Design review of a minibinder against N-acetylneuraminate anomerase NanQ

Target, NanQ: MMMGEVQSLPSAGLHPALQDALTLALAARPQEKAPGRYELQGDNIFMNVMTFNTQSPVEKKAELHEQYIDIQLLLNGEERILFGMAGTARQCEEFHHEDDYQLCSTIDNEQAIILKPGMFAVFMPGEPHKPGCVVGEPGEIKKVVVKVKADLMA

Starting binder: NNLTRAERKKVLKAEYAELQKELDAIYKEKRPVRRQQRAVAKAGREQGGMSGGLSARMKVLDAENARLIAEWSVVFRRAIPVLEEIND

The site on NanQ comprised a helical stretch around Asp20, Leu24 and Ala27, the loop bearing Arg29, the segment from Leu40 to Ile45, and the C-terminal residues Asp151 to Ala154. The 88-residue binder lay across it with two helices. All structures and binding effects described here were computed, not measured. Each variant was made from, and compared with, the best design so far, called the reference.

When Glu84Ile was introduced into the binder's second helix, the predicted complex was weaker. Both side chains rested against target Ala27, so the added hydrophobicity found no new partner. Elsewhere, binder Arg38 lost its salt bridge to target Asp151, though the contacts did not show how the two changes were linked.

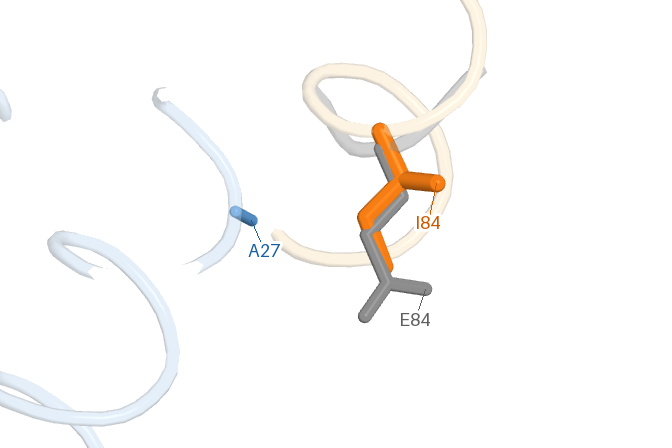
Glu84Ile beside target Ala27, with the old side chain in gray, the new one in orange and the target in blue. In every panel, a dashed line is a polar contact in that particular model; the description keeps to bonds found in a majority of the models.

For Leu23Asn with Phe76Tyr, the predicted binding verdict was strongly unfavorable. Binder Leu23 had lain against target Gln41, and binder Phe76 against target Asp20, Ala21, Leu24 and Ile45. The variant could not be placed reliably on NanQ. Both mutations put polar groups where nonpolar ones had packed, which may have made burial costly, but neither could be blamed alone.

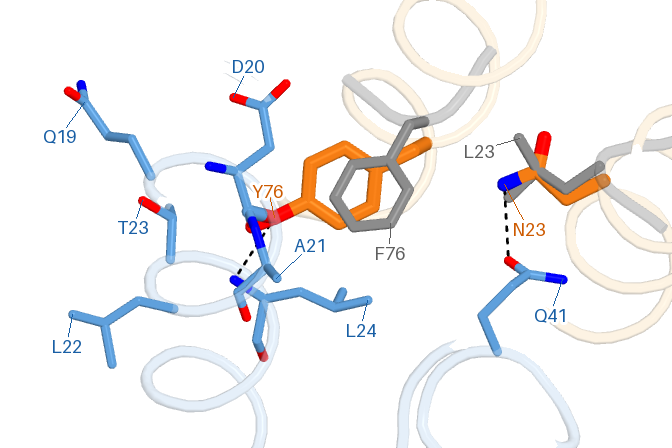
Phe76Tyr and Leu23Asn with target residues Gln19 to Leu24 and Gln41.

Next, Tyr16Leu and Glu84Arg were examined together. Modelled binding was greatly diminished. Binder Tyr16 had hydrogen-bonded to the backbone of target Leu40, whereas leucine, lacking a hydroxyl, held no steady contact. The arginine only grazed target Thr23 and Ala27. A new hydrogen bond from binder Gln20 to target Gln41 apparently did not compensate.

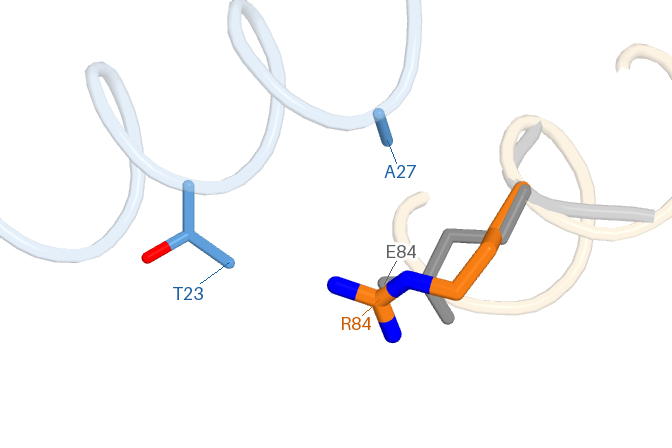
Glu84Arg near target Thr23 and Ala27.

Versus the reference, still the starting design, Tyr27Ile with Ile69Lys was predicted to bind better. In the first helix, binder Ile27 kept the tyrosine's contacts with target Asn44 and Leu152. In the second, binder Ile69 had scarcely reached target Ala154, while lysine lay against it and hydrogen-bonded to the backbone of target Met153. A long, positive donor plausibly suited the end of the target chain, although the mutations were not separated and binder Lys30 lost its bond to target Ala154. Both were carried forward.

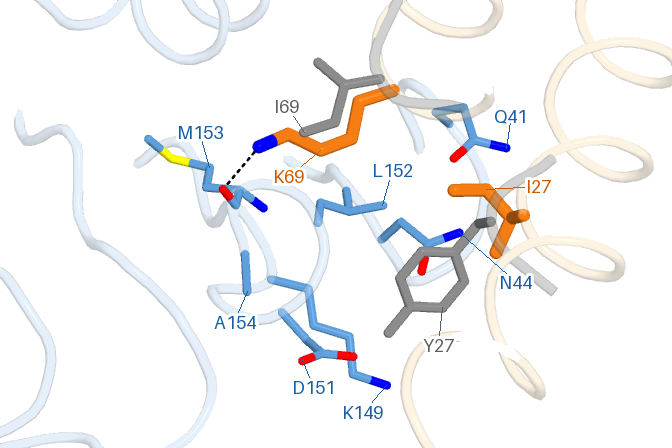
Tyr27Ile and Ile69Lys with target Asn44 and Asp151 to Ala154.

With Leu23Met introduced into the first helix, the computed complex was weaker. Methionine met target Gln41 just as leucine had, so the contacts did not explain the difference. Its more flexible side chain may have been costlier to hold in place. Leucine stayed.

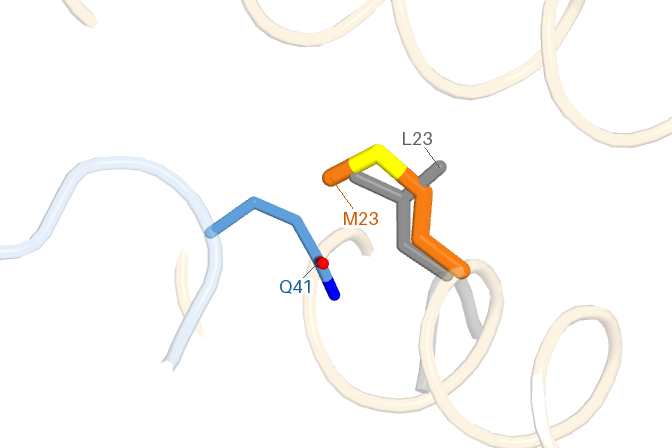
Leu23Met beside target Gln41.

The computed verdict on Phe76Glu with Leu83Val was strongly unfavorable, and no dependable binding pose emerged. Binder Phe76 and Leu83 had both covered target Leu24, with the leucine extending over target Ala27 and Ala28. Placing a charge in this largely nonpolar patch, close to target Asp20, was a likely penalty, and the shorter valine may also have left a gap.

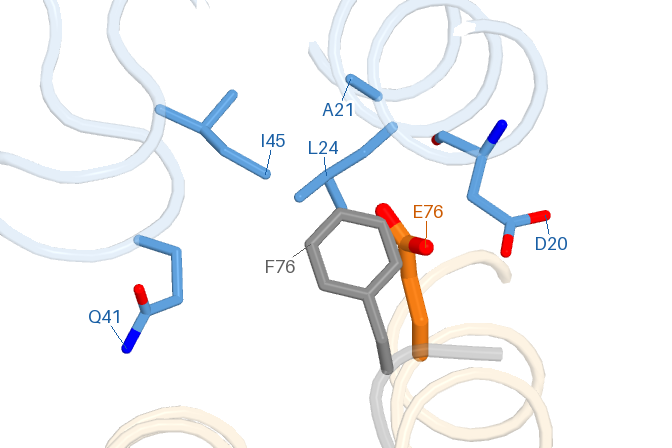
Phe76Glu among target Asp20, Ala21, Leu24, Gln41 and Ile45.

Leu83Ile and Asp88Val were then examined near the binder's C-terminus. Predicted binding was sharply diminished. Isoleucine touched the same target residues as leucine, but valine gave up the salt bridge to target Arg29. Binder Asn87 also lost its hydrogen bond to the backbone of target Ala27. These losses may have outweighed its new contacts with target Ala28 and Lys33, and a new hydrogen bond from binder Ser73 to target Asp20.

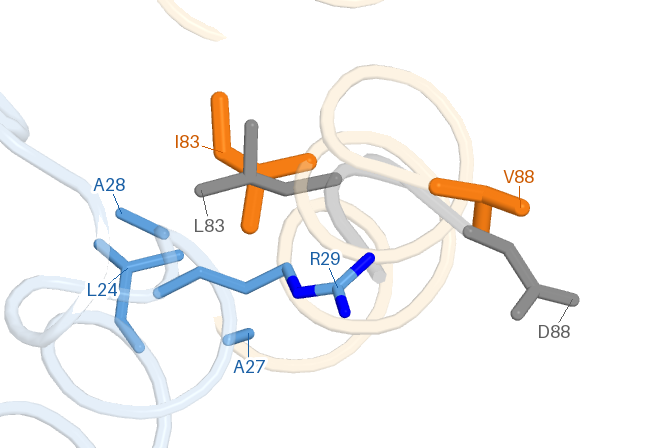
Leu83Ile and Asp88Val with target Leu24, Ala27, Ala28 and Arg29.

Against the reference, Asn65Gln was predicted to bind far worse. In the second helix, binder Asn65 had hydrogen-bonded to the backbone of target Ala154. Glutamine offered the same amide one carbon farther out and made no lasting contact, suggesting that reach mattered. Binder Arg34 and Arg38 also lost salt bridges to target Asp151. Binder Arg31 paired with that aspartate instead, but came close to the like charge of target Lys149.

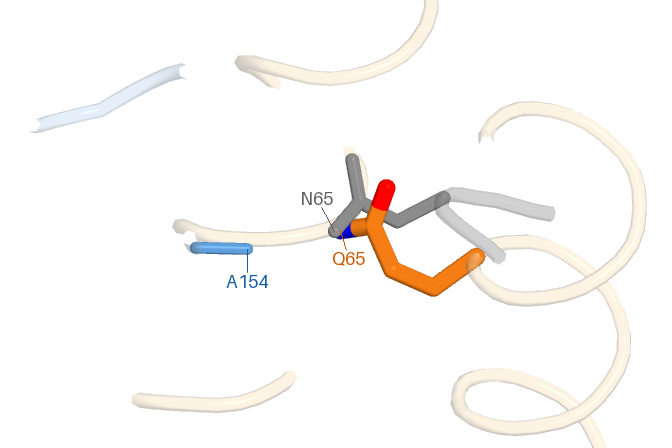
Asn65Gln beside target Ala154.

When Lys69Arg and Asp88Glu were introduced, the predicted complex was about as tight as before. Binder Arg69 bonded to the backbone of target Ala154 instead of Met153, while binder Glu88 only brushed target Arg29, without the salt bridge. Both charge-preserving mutations may have been tolerated, or their effects may have cancelled. The reference was unchanged.

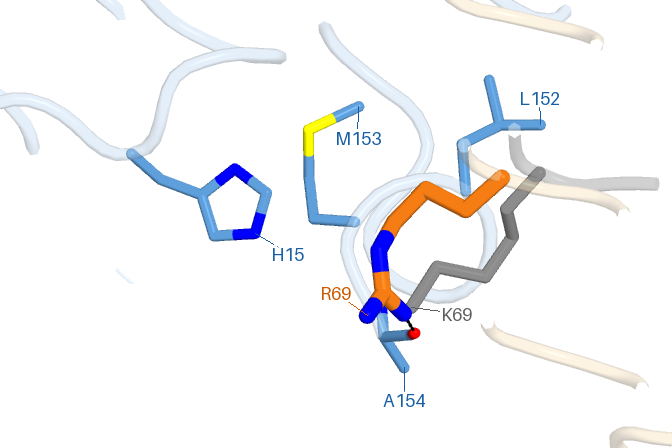
Lys69Arg with target His15, Leu152, Met153 and Ala154.

For Phe76Leu, the modelled verdict was favorable. Leucine kept contact with target Asp20 and Ile45 while giving up target Ala21 and Leu24. Elsewhere, binder Asp24 gained a hydrogen bond to target Gln41, and binder Lys30 and Asn87 settled against target Leu152 and Ala28, respectively. The smaller nonpolar side chain may have let both helices seat better. This variant became the reference.

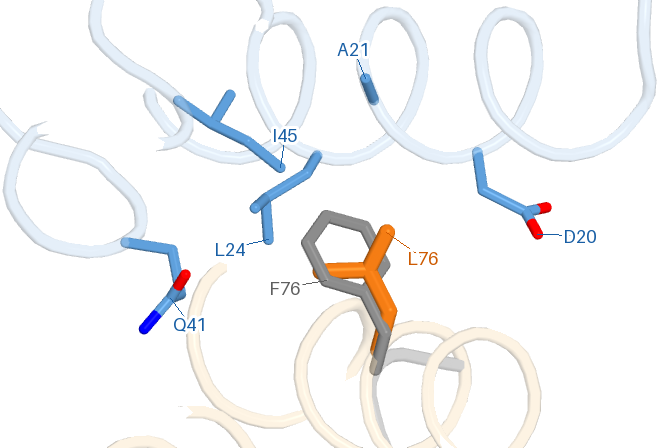
Phe76Leu among target Asp20, Ala21, Leu24, Gln41 and Ile45.

Lys30Arg and Trp72Phe were examined next. Predicted binding was enhanced. Binder Arg30 retained the backbone hydrogen bond to target Asp151 and added a salt bridge to it, a dual role suited to the broad guanidinium group. Binder Phe72 stayed on target Leu152 and exchanged target Ile45 and Met153 for Gln41, while binder Ile27 lost its packing against the target. Either mutation could have supplied the gain, and both were kept.

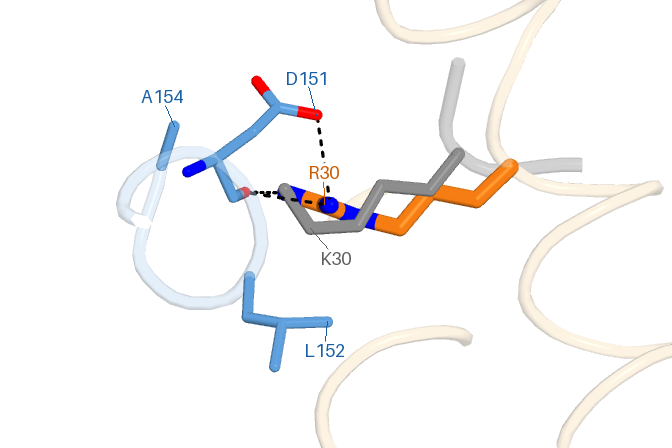
Lys30Arg with target Asp151, Leu152 and Ala154.

Compared with this new reference, Lys69Met with Glu84Phe was expected to bind worse. The binder adopted a different pose, with its Met69 against target Leu9, Gln19 and Thr23, and its Phe84 in a patch including target Val6, Leu73 and Leu75. Methionine could not reproduce the lysine's hydrogen bonds to the target's C-terminal backbone, and the added nonpolar surface may have encouraged the move.

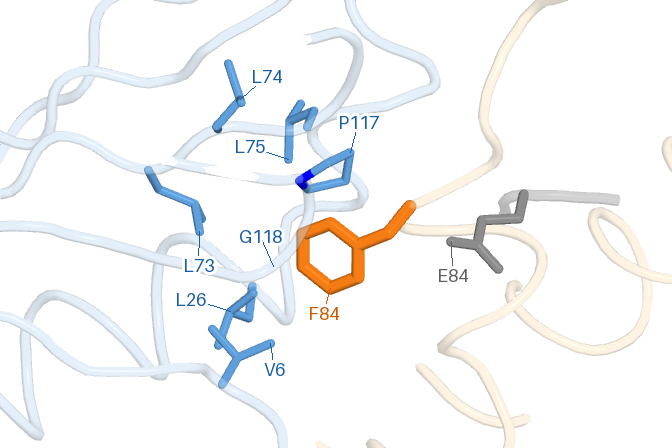
Glu84Phe near target Val6, Leu73, Leu75 and Pro117, with the old binder laid onto the new pose.

When Leu76Met and Leu83Glu were introduced, the modelled complex was far weaker, and its arrangement was uncertain. Binder Leu83 had covered target Leu24, Ala27 and Ala28, whose side chains offer a carboxylate no partner. That mismatch was a plausible cause, but the methionine may also have disturbed packing at target Asp20 and Ile45.

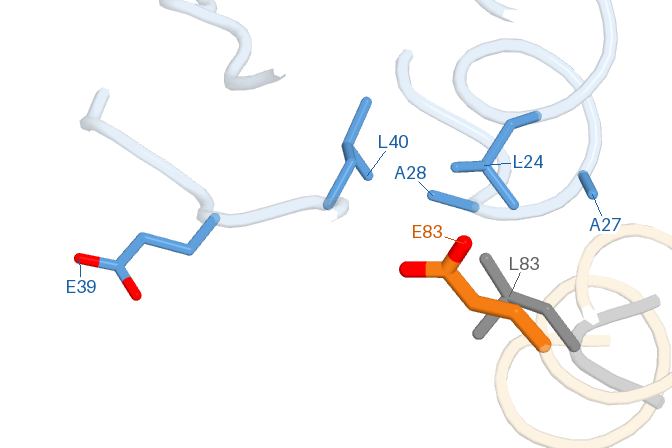
Leu83Glu near target Leu24, Ala27 and Ala28, with the variant laid onto the earlier design's pose.

For Asn87Leu, at the end of the second helix, the predicted verdict was strongly unfavorable. Leucine preserved the packing against target Ala28 and Arg29 and the main-chain bond to the latter. It could not make the amide's hydrogen bonds to target Lys33 and the backbone of target Ala27, which probably accounted for much of the loss. Binder Arg30, Lys69 and Leu83 also shed contacts.

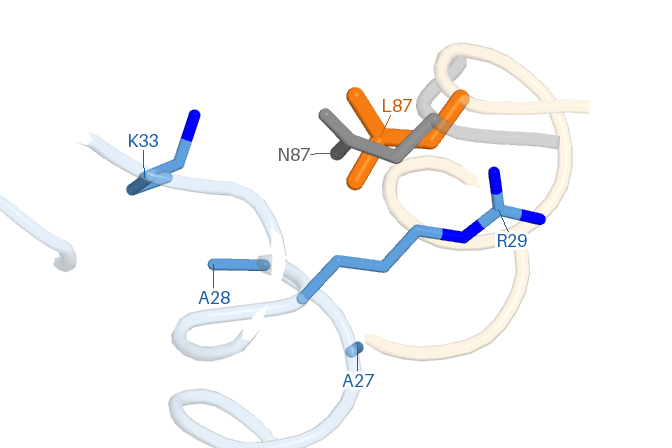
Asn87Leu with target Ala27, Ala28, Arg29 and Lys33.

Glu84Val was then examined. Computed binding was essentially unaffected, and the reference stood. Valine lay against target Ala27 as glutamate had, while binder Leu76 and Leu83 lost touch with target Ile45 and Leu24, respectively. The contacts did not reveal why valine was tolerated when isoleucine, in the starting design, had fared worse.

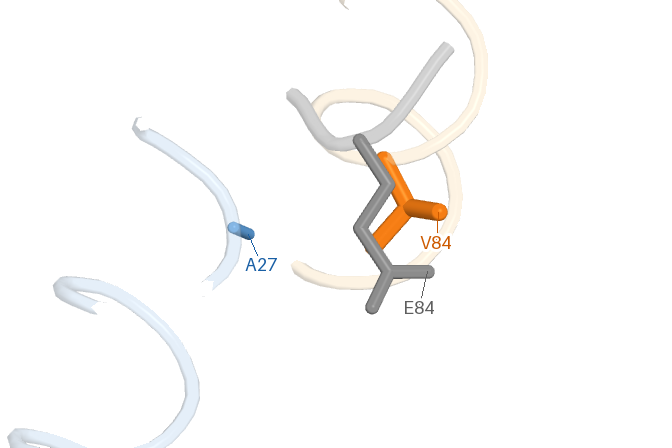
Glu84Val beside target Ala27.

The best design overall carried Tyr27Ile, Lys30Arg, Ile69Lys, Trp72Phe and Phe76Leu. It was predicted to bind far better than the start, with a confidently modelled interface.

Final binder: NNLTRAERKKVLKAEYAELQKELDAIIKERRPVRRQQRAVAKAGREQGGMSGGLSARMKVLDAENARLKAEFSVVLRRAIPVLEEIND

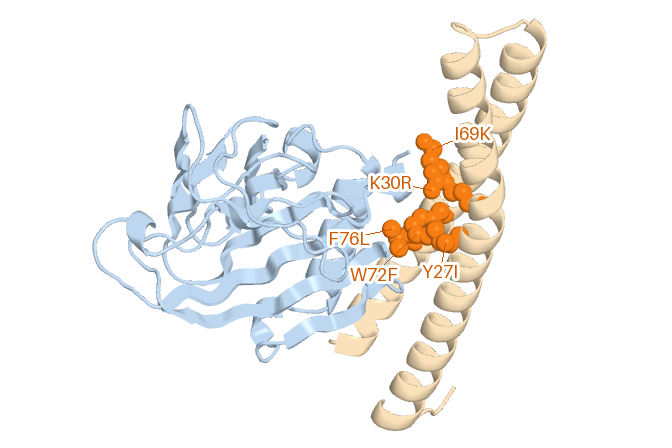
The final complex, with the target in pale blue, the binder in pale orange and the side chains that differ from the start as orange spheres.

The predictions favored a binder with a nonpolar core of moderate bulk held between well-placed polar contacts. Binder Phe72, Leu76, Ile80 and Leu83 covered target Leu152, Ile45 and the helical face around Leu24, with leucine preferred to phenylalanine at binder position 76. The target's C-terminal residues were best met by donors and positive charges, namely binder Arg30, Arg34, Lys69 and the short amide of Asn65. At the other end, binder position 87 favored asparagine's hydrogen bonds, while binder Asp88 and Arg77 paired with target Arg29 and Asp20. Binder Tyr16, Gln20, Leu23 and Asp24 held target Leu40 and Gln41.

Single mutations argued against lengthening binder Asn65, making Asn87 nonpolar or replacing Leu23 with methionine. Paired mutations suggested, less directly, avoiding polar or charged groups at binder positions 76 and 83, beta-branched residues at 83, and loss of the polar groups at 16, 69 and 88. No variant with added hydrophobicity at binder position 84 improved predicted binding.